Mutating a minibinder against an N-acetyltransferase family protein

The target was an N-acetyltransferase family protein from Sphingosinicellaceae.

Target sequence: MADPAIIRDARADDDAGILAIVNDAILNTTAWYDHAPWTTEHVAEWRTAKLATGLPLIIADVANGVAGFGTFGPFRARQAYAGTAEHSVYISNTSRGHGYGRQLLEALIGLARTRGLHTLVGGVDSLNAGSLAFHRALGFEEAGRLREVGRKFDRWLTLVFMQKLL

Starting binder sequence: GATLDDIREASRRAVERAVARSPNDYTPELIEKAVRHVARGYLLVFLGAGSPLGNSASDYTDEQVDEAVTKIARAMVQQFNEAMDEAAR

Predicted complex (target, then binder):
Amino acid sequence: MADPAIIRDARADDDAGILAIVNDAILNTTAWYDHAPWTTEHVAEWRTAKLATGLPLIIADVANGVAGFGTFGPFRARQAYAGTAEHSVYISNTSRGHGYGRQLLEALIGLARTRGLHTLVGGVDSLNAGSLAFHRALGFEEAGRLREVGRKFDRWLTLVFMQKLL
Amino acid sequence: GATLDDIREASRRAVERAVARSPNDYTPELIEKAVRHVARGYLLVFLGAGSPLGNSASDYTDEQVDEAVTKIARAMVQQFNEAMDEAAR
């Protein structure tokens, strides 16, 4: 039986767990379109700046530590986009398949509604069928595809935008 | 719109304001560290770390940058003050 998760704001004690998830995504997956691994200092700076500016960084807290995290931030910088946020959910390799991603994304949807946001958009790699199905189960729809816009592991990546009107 | 240098300078002004209110004295080395942390924190959040599209700094107004780095600077100075107080015990 999977450990129940507590969904809560990130704090400094979570930084090592967050870092492990971020660096796995950067180094070993196509879920993060970057190449250079982060440091603990980057995570602390990111968490502090998110929370200080009123943006969420939430944790799925389980008996073995950080099972995953979720966040949202500006979709695009220009002022007309202010009602739209881009969300992300990442689950530790060893914690997948236990419903933690659903709990995190449901919490982000609630936070977005409380803040009066109109739209959430998430970018999902086209080959990540699990994430696409996961988003559809929570009422997201495919809003578009940008073919071959990312490059990792010597192949071109297609980005799918999954959108929910709130 | 804001450049990367503009963000660094706004971060410096915000840090200087925050440390002026602090009960603890800051060395020049600590001030430069705080400025770097504030600027990087802003960039990670508002240029969209982890976002496949990202954002341009030039799309934010000076006022948006100043407001955000002021909040970040206050939070980071508070964290430094708390850490310094704990180490002194």

Every structure here was modelled and every effect on binding was predicted, not measured.

1. R40L, L53P and D59Y on the binder: predicted binding fell far below the baseline, the starting design. Binder R40, in helix 2, had packed against target H42 and formed a salt bridge with target E45. In the binder's loop, L53 had rested on target F161, and D59 had paired with target R78. The mutant had no reliable pose. Removing two complementary charges was a plausible cause, though proline could also have distorted the loop.

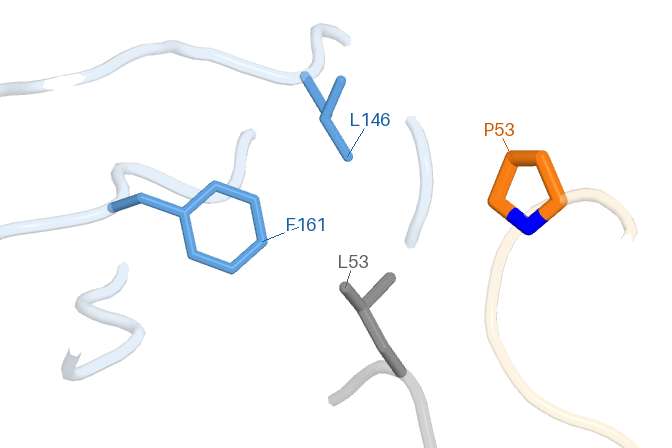
Binder L53P laid onto the earlier pose, with the old side chain gray, the new one orange, and target L146 and F161 blue. Each close-up shows one of several predicted models, with close polar atoms joined by dashes; only those that persist from model to model count as bonds in the text.

2. Modelling of S51Y and A75W against the target placed the design far below the baseline. Binder S51 had hydrogen-bonded to E86 on a target strand, while A75 in binder helix 3 had only grazed target T48 and A52. No convincing complex emerged. Both mutations replaced small side chains with large rings, so crowding at either site could have been responsible.

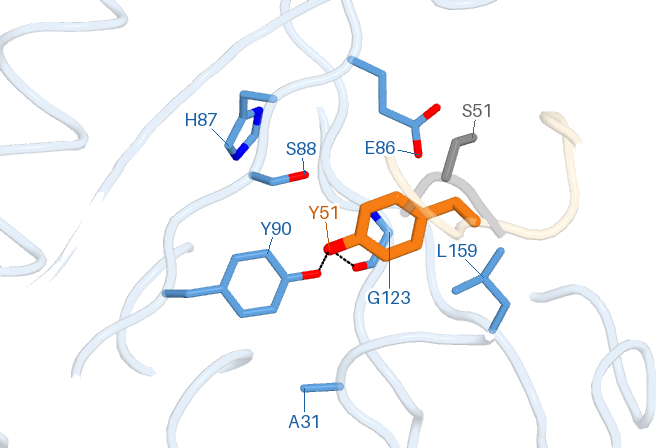
Binder S51Y among target residues including A31, E86, S88 and L159.

3. Here is what K33Q, G54Q and D59R did to the binder: they sharply lowered predicted affinity. Binder K33 had brushed target E41, and binder G54 had brushed target R76. Binder D59 had held the salt bridge to target R78, so arginine there would have brought two positive charges together. Repulsion was one possible explanation and the loss of a flexible loop glycine another, but the mutant's placement was too uncertain to tell.

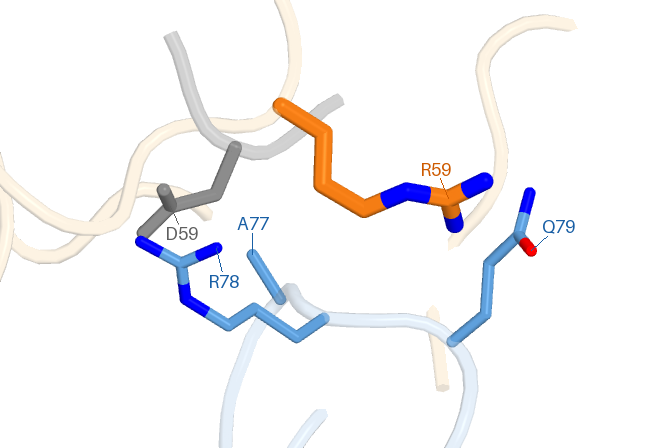
Binder D59R laid onto the earlier pose, beside target A77, R78 and Q79.

4. With N55Q and T61V installed, the design was predicted to be an inferior binder. Binder N55 had packed against target R76 and A77 and hydrogen-bonded to the A77 backbone, while binder T61 had just reached target Q79. Neither replacement kept a stable contact, and the pose shifted. Binder Y42 gained packing on target A49 and T53, and the binder's L53 backbone bonded to target E86. However, binder A49 left target W38, binder P52 left target L159, and the salt bridge to target R78 broke. Glutamine's extra methylene may have misplaced the amide, though T61V could have contributed.

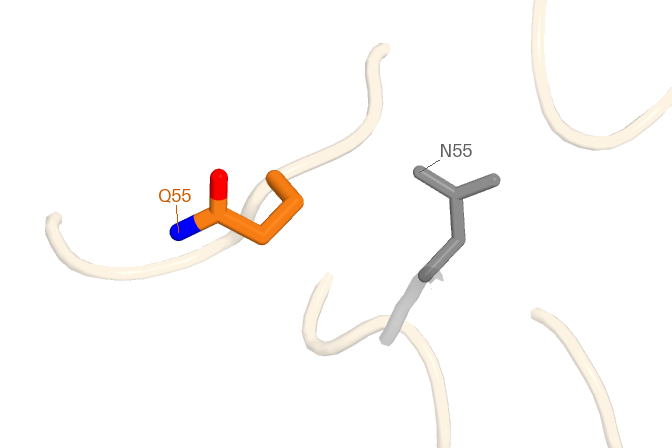
Binder N55Q, with the old binder laid onto the new pose and no target residue close enough to draw.

5. L44A with S51G was a large loss for predicted binding. Binder L44 had packed against target W38, H42 and W46, an aromatic patch well suited to leucine. Alanine would have covered much less of it, and glycine lacked the hydroxyl that binder S51 had offered target E86. The mutant could not be placed with confidence, and either loss might have sufficed.

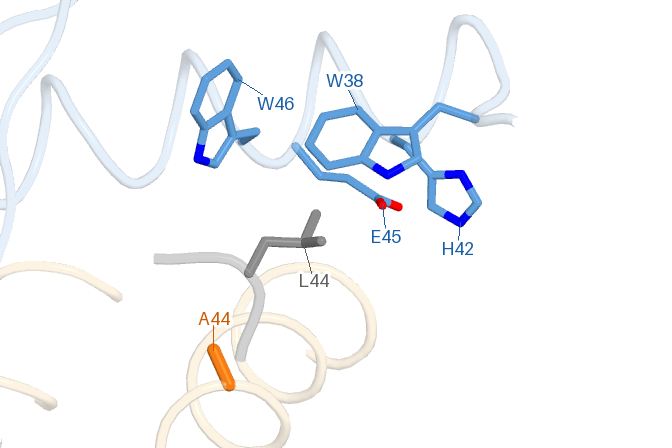
Binder L44A laid onto the earlier pose, with target W38, H42, E45 and W46.

6. Relative to the baseline, H37N and T61L greatly lowered computed affinity for the target. Binder H37 had lain against target E41 and E45 and hydrogen-bonded to E45, whereas binder T61 had been peripheral. No dependable pose remained. As in design 4, a hydrophobic residue had replaced this loop threonine, so the loss could not be assigned to H37N alone.

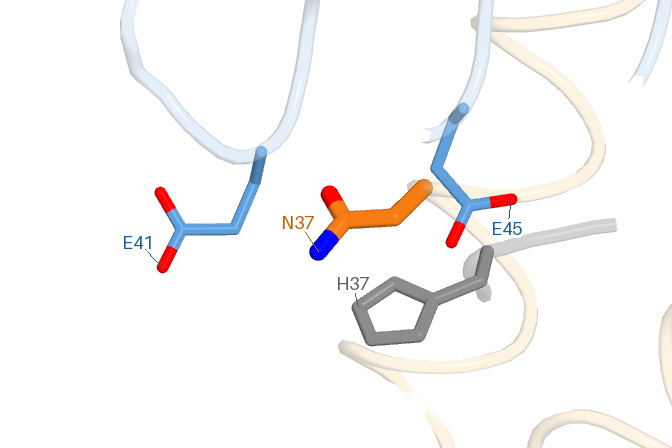
Binder H37N with target E41 and E45.

7. Y42H on the binder: predicted binding was far down on the baseline. Binder Y42 had only skimmed target A49, and the mutant had no trustworthy pose, so direct contacts did not explain the result. The smaller, more polar ring may have weakened the binder's own packing around helix 2.

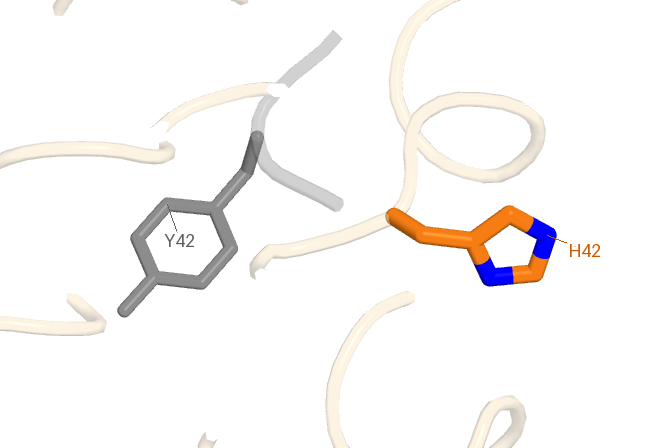
Binder Y42H laid onto the earlier pose, with no target residue near enough to draw.

8. Evaluation of F46M and Q64R put predicted binding far below the baseline. Binder F46 had packed against target T53 and P74, while binder Q64 had made only glancing contact with target Q79. The new arrangement was unresolved. Aromatic rings stack well on proline, and flexible methionine may have been a poor substitute, although the added charge at binder position 64 was not tested separately.

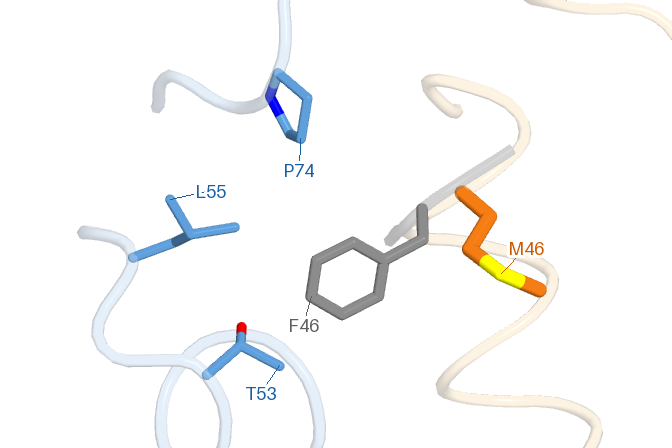
Binder F46M with target T53, L55 and P74.

9. What G41Y did to the binder was to lower its predicted affinity steeply. Binder G41 had faced the target helix, lightly touching E45 and A49 there. The tyrosine mutant found no reliable placement. The helices probably approached too closely to admit a ring, so sparse contact at a glycine did not necessarily mean spare room.

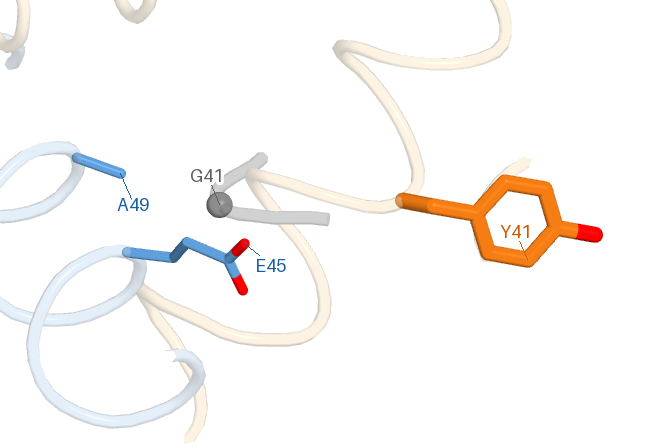
Binder G41Y laid onto the earlier pose, facing target E45 and A49.

10. With V45F and I72H installed, the design was modelled as a much poorer binder. Binder V45 had packed against target A49 and K50, and binder I72 against target A49 and T53, so two aliphatic side chains had converged on one small alanine. No credible pose was found. Bulk from phenylalanine, polarity from histidine, or both could have spoiled that fit.

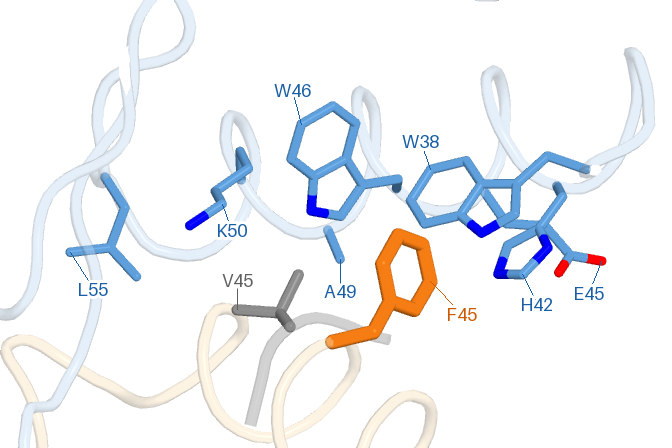
Binder V45F among target residues including W46, A49, K50 and L55.

11. G54N, A68L and K71I together were a heavy loss for predicted binding. Binder G54 and A68 had lightly touched target R76 and T53, respectively, and binder K71 had rested on target A52. The mutant's position was uncertain. Branched side chains on binder helix 3 might have crowded the end of the target helix, or the loop might have needed its glycine, also replaced in design 3.

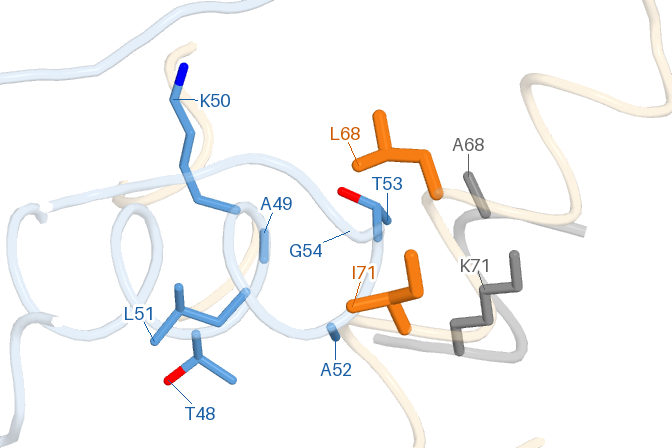
Binder K71I and A68L laid onto the earlier pose, beside target T48 through G54.

12. Against the baseline, still the starting design, D25P and L53I raised predicted affinity. Binder position 25 made no lasting target contact before or after, and binder I53 packed against target F161 as leucine had, so the contacts did not explain the gain. Proline may have stiffened its loop, or isoleucine may have fitted better while retaining the hydrophobic reach that proline lacked in design 1. Both mutations were carried into the new baseline.

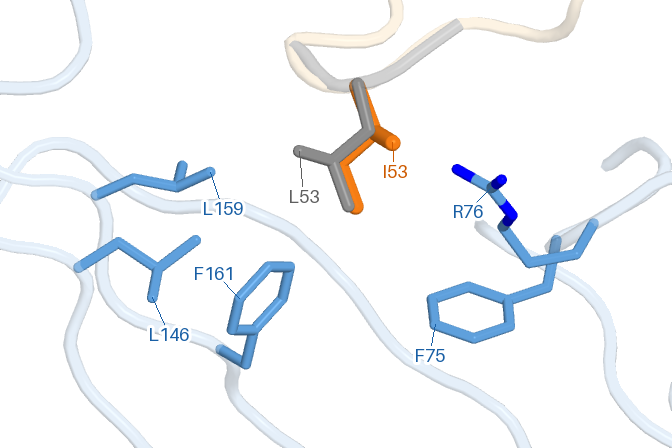
Binder L53I with target F75, R76, L146, L159 and F161.

13. A34L, K71A and V77I on the binder: predicted binding was up on the baseline. Binder K71 had by now only grazed target A52 and T53, whereas the new alanine packed against A52. Binder positions 34 and 77 had no steady target contact in either design. A small residue at 71 may have allowed a closer approach, consistent with design 11, but the other two mutations could have improved internal packing. All three joined the baseline.

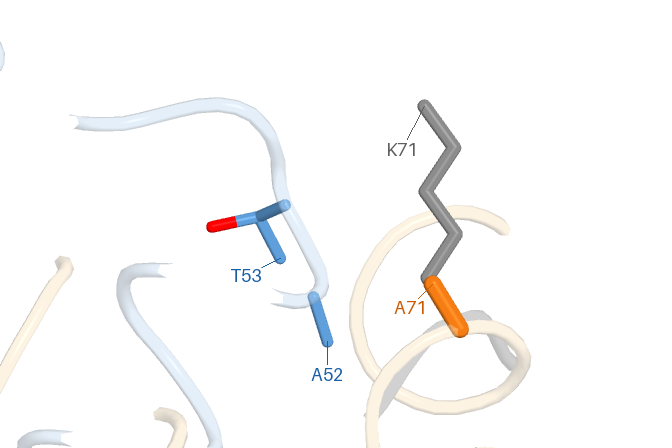
Binder K71A with target A52 and T53.

14. Modelling of I72Y against the target placed it far below the baseline. Binder I72 had packed against target A49 and T53, and tyrosine left no well-defined complex. This single mutation showed that the position was sensitive in its own right. Together with the histidine in design 10, it suggested a space shaped for an aliphatic side chain and unsuited to a polar ring.

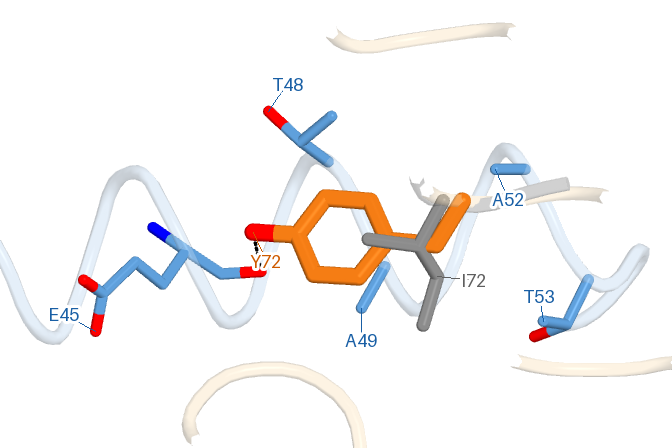
Binder I72Y with target E45, T48, A49, A52 and T53.

15. Here is what K33A did to the binder: it left predicted affinity about unchanged. Binder K33 had scarcely reached target E41, and alanine made no persistent contact. Despite their opposite charges, the lysine and glutamate apparently added little at this edge of the interface. The baseline kept K33.

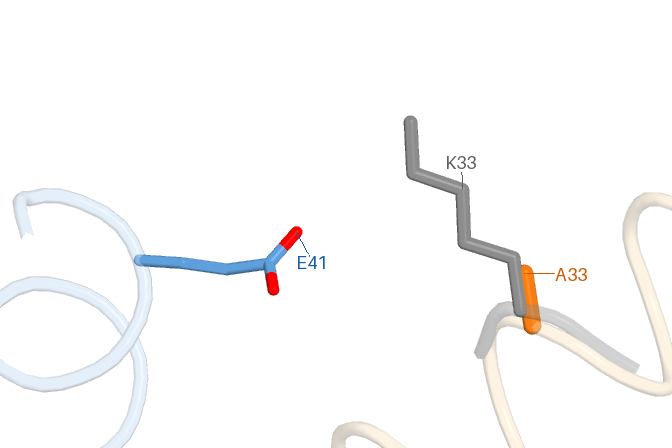
Binder K33A with target E41.

16. With V45D installed, the design was predicted to be a far weaker binder. Binder D45 kept valine's packing against target A49 and K50, and added a salt bridge to target K50 and a hydrogen bond to target T53. The contacts alone therefore did not account for the drop. Stripping water from a carboxylate in this partly hydrophobic site probably cost more than the new bonds returned. V45 was retained.

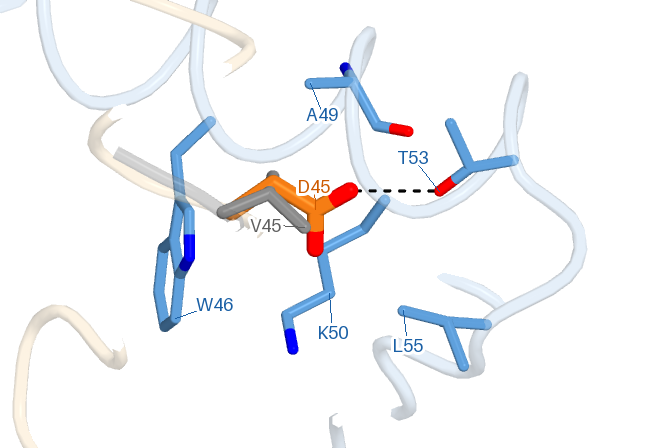
Binder V45D with target W46, A49, K50, T53 and L55.

17. Y42F was a gain for predicted binding. Binder F42 only skimmed target A49, as tyrosine had, but elsewhere the backbone of binder G50 gained a hydrogen bond to target D34. Since histidine had fared badly here, the position seemed to prefer a nonpolar ring, perhaps because it settled the binder's own packing and thereby the nearby loop. Y42F was carried forward.

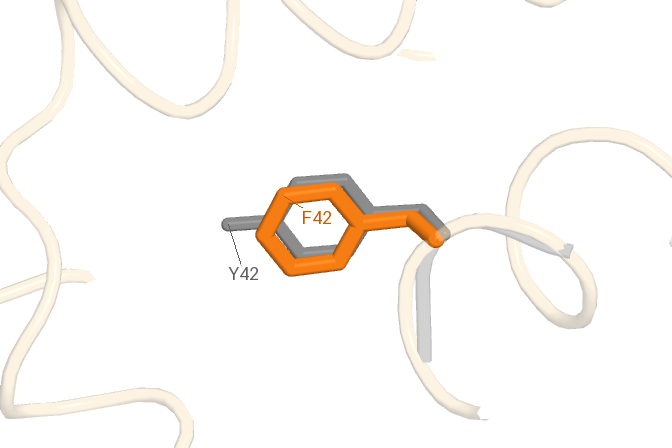
Binder Y42F, with no target residue close enough to draw.

18. Compared with the baseline, H37M kept predicted affinity about level. Binder M37 still packed against target E45 but gave up histidine's hydrogen bond to it and the contact with target E41. Binder R40 also lost its packing against target E45. The hydrogen bond thus appeared dispensable, suggesting that design 6 had suffered from asparagine's shorter reach, its weaker helix preference, or T61L. The baseline kept H37.

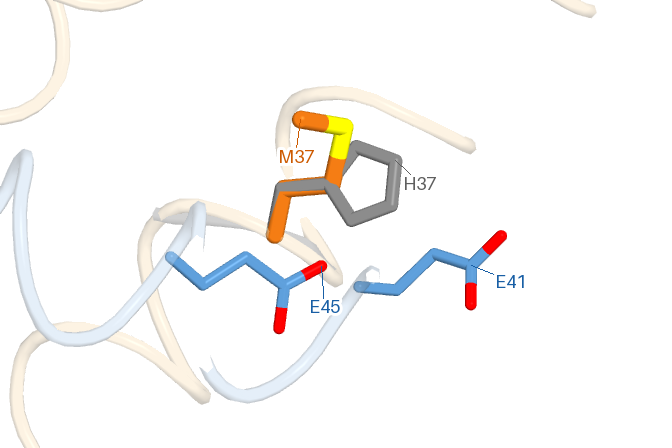
Binder H37M with target E41 and E45.

The best overall was design 17, which carried D25P, A34L, Y42F, L53I, K71A and V77I. It was predicted to bind far better than the starting design, with a confidently modelled interface.

Final binder sequence: GATLDDIREASRRAVERAVARSPNPYTPELIEKLVRHVARGFLLVFLGAGSPIGNSASDYTDEQVDEAVTAIARAMIQQFNEAMDEAAR

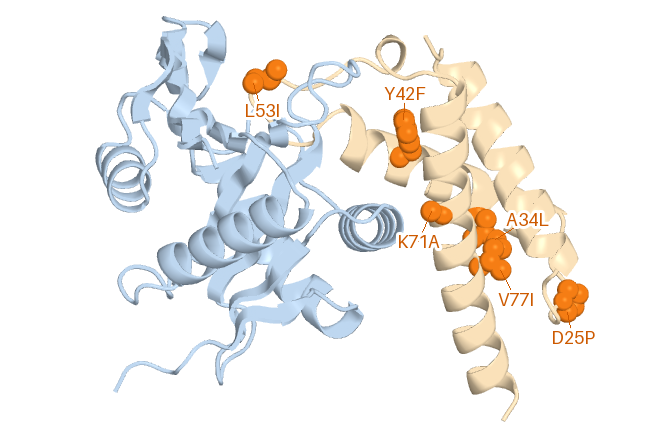
The final complex, with the target pale blue, the binder pale orange, and side chains that differ from the start as orange spheres.

The predictions favored a close nonpolar fit along the target helix, with binder L44 on target W38, H42 and W46, binder V45 and I72 around target A49, and the ring of binder F46 on target T53, L55 and P74. Single mutations supported keeping binder position 41 tiny, positions 45 and 72 aliphatic, and position 42 a nonpolar aromatic. Alanine at binder position 71, against target A52, was favored only as part of a group.

Around this core, the favored design matched the target's charges: binder R36 and R40 paired with target E41, R40 also with target E45, and binder D59 with target R78. Small binder loop residues supplied hydrogen bonds, from the G50 backbone to target Y33 and D34, from S51 to target E86, and from N55 to the target's A77 backbone. Nonpolar binder P52 covered target Y33 and L159, and binder I53 covered target F75 and F161. These roles were inferred from modelled contacts and combined mutations, so their individual weights remained uncertain.

Binder positions 33 and 37 tolerated alanine and methionine, respectively. The predictions argued against bulk where the helices met, a negative charge at binder position 45, polar rings at 42 or 72 and, less directly, disturbing the salt bridges or the loop's short polar side chains. They favored keeping the central contacts and making modest changes around and behind them.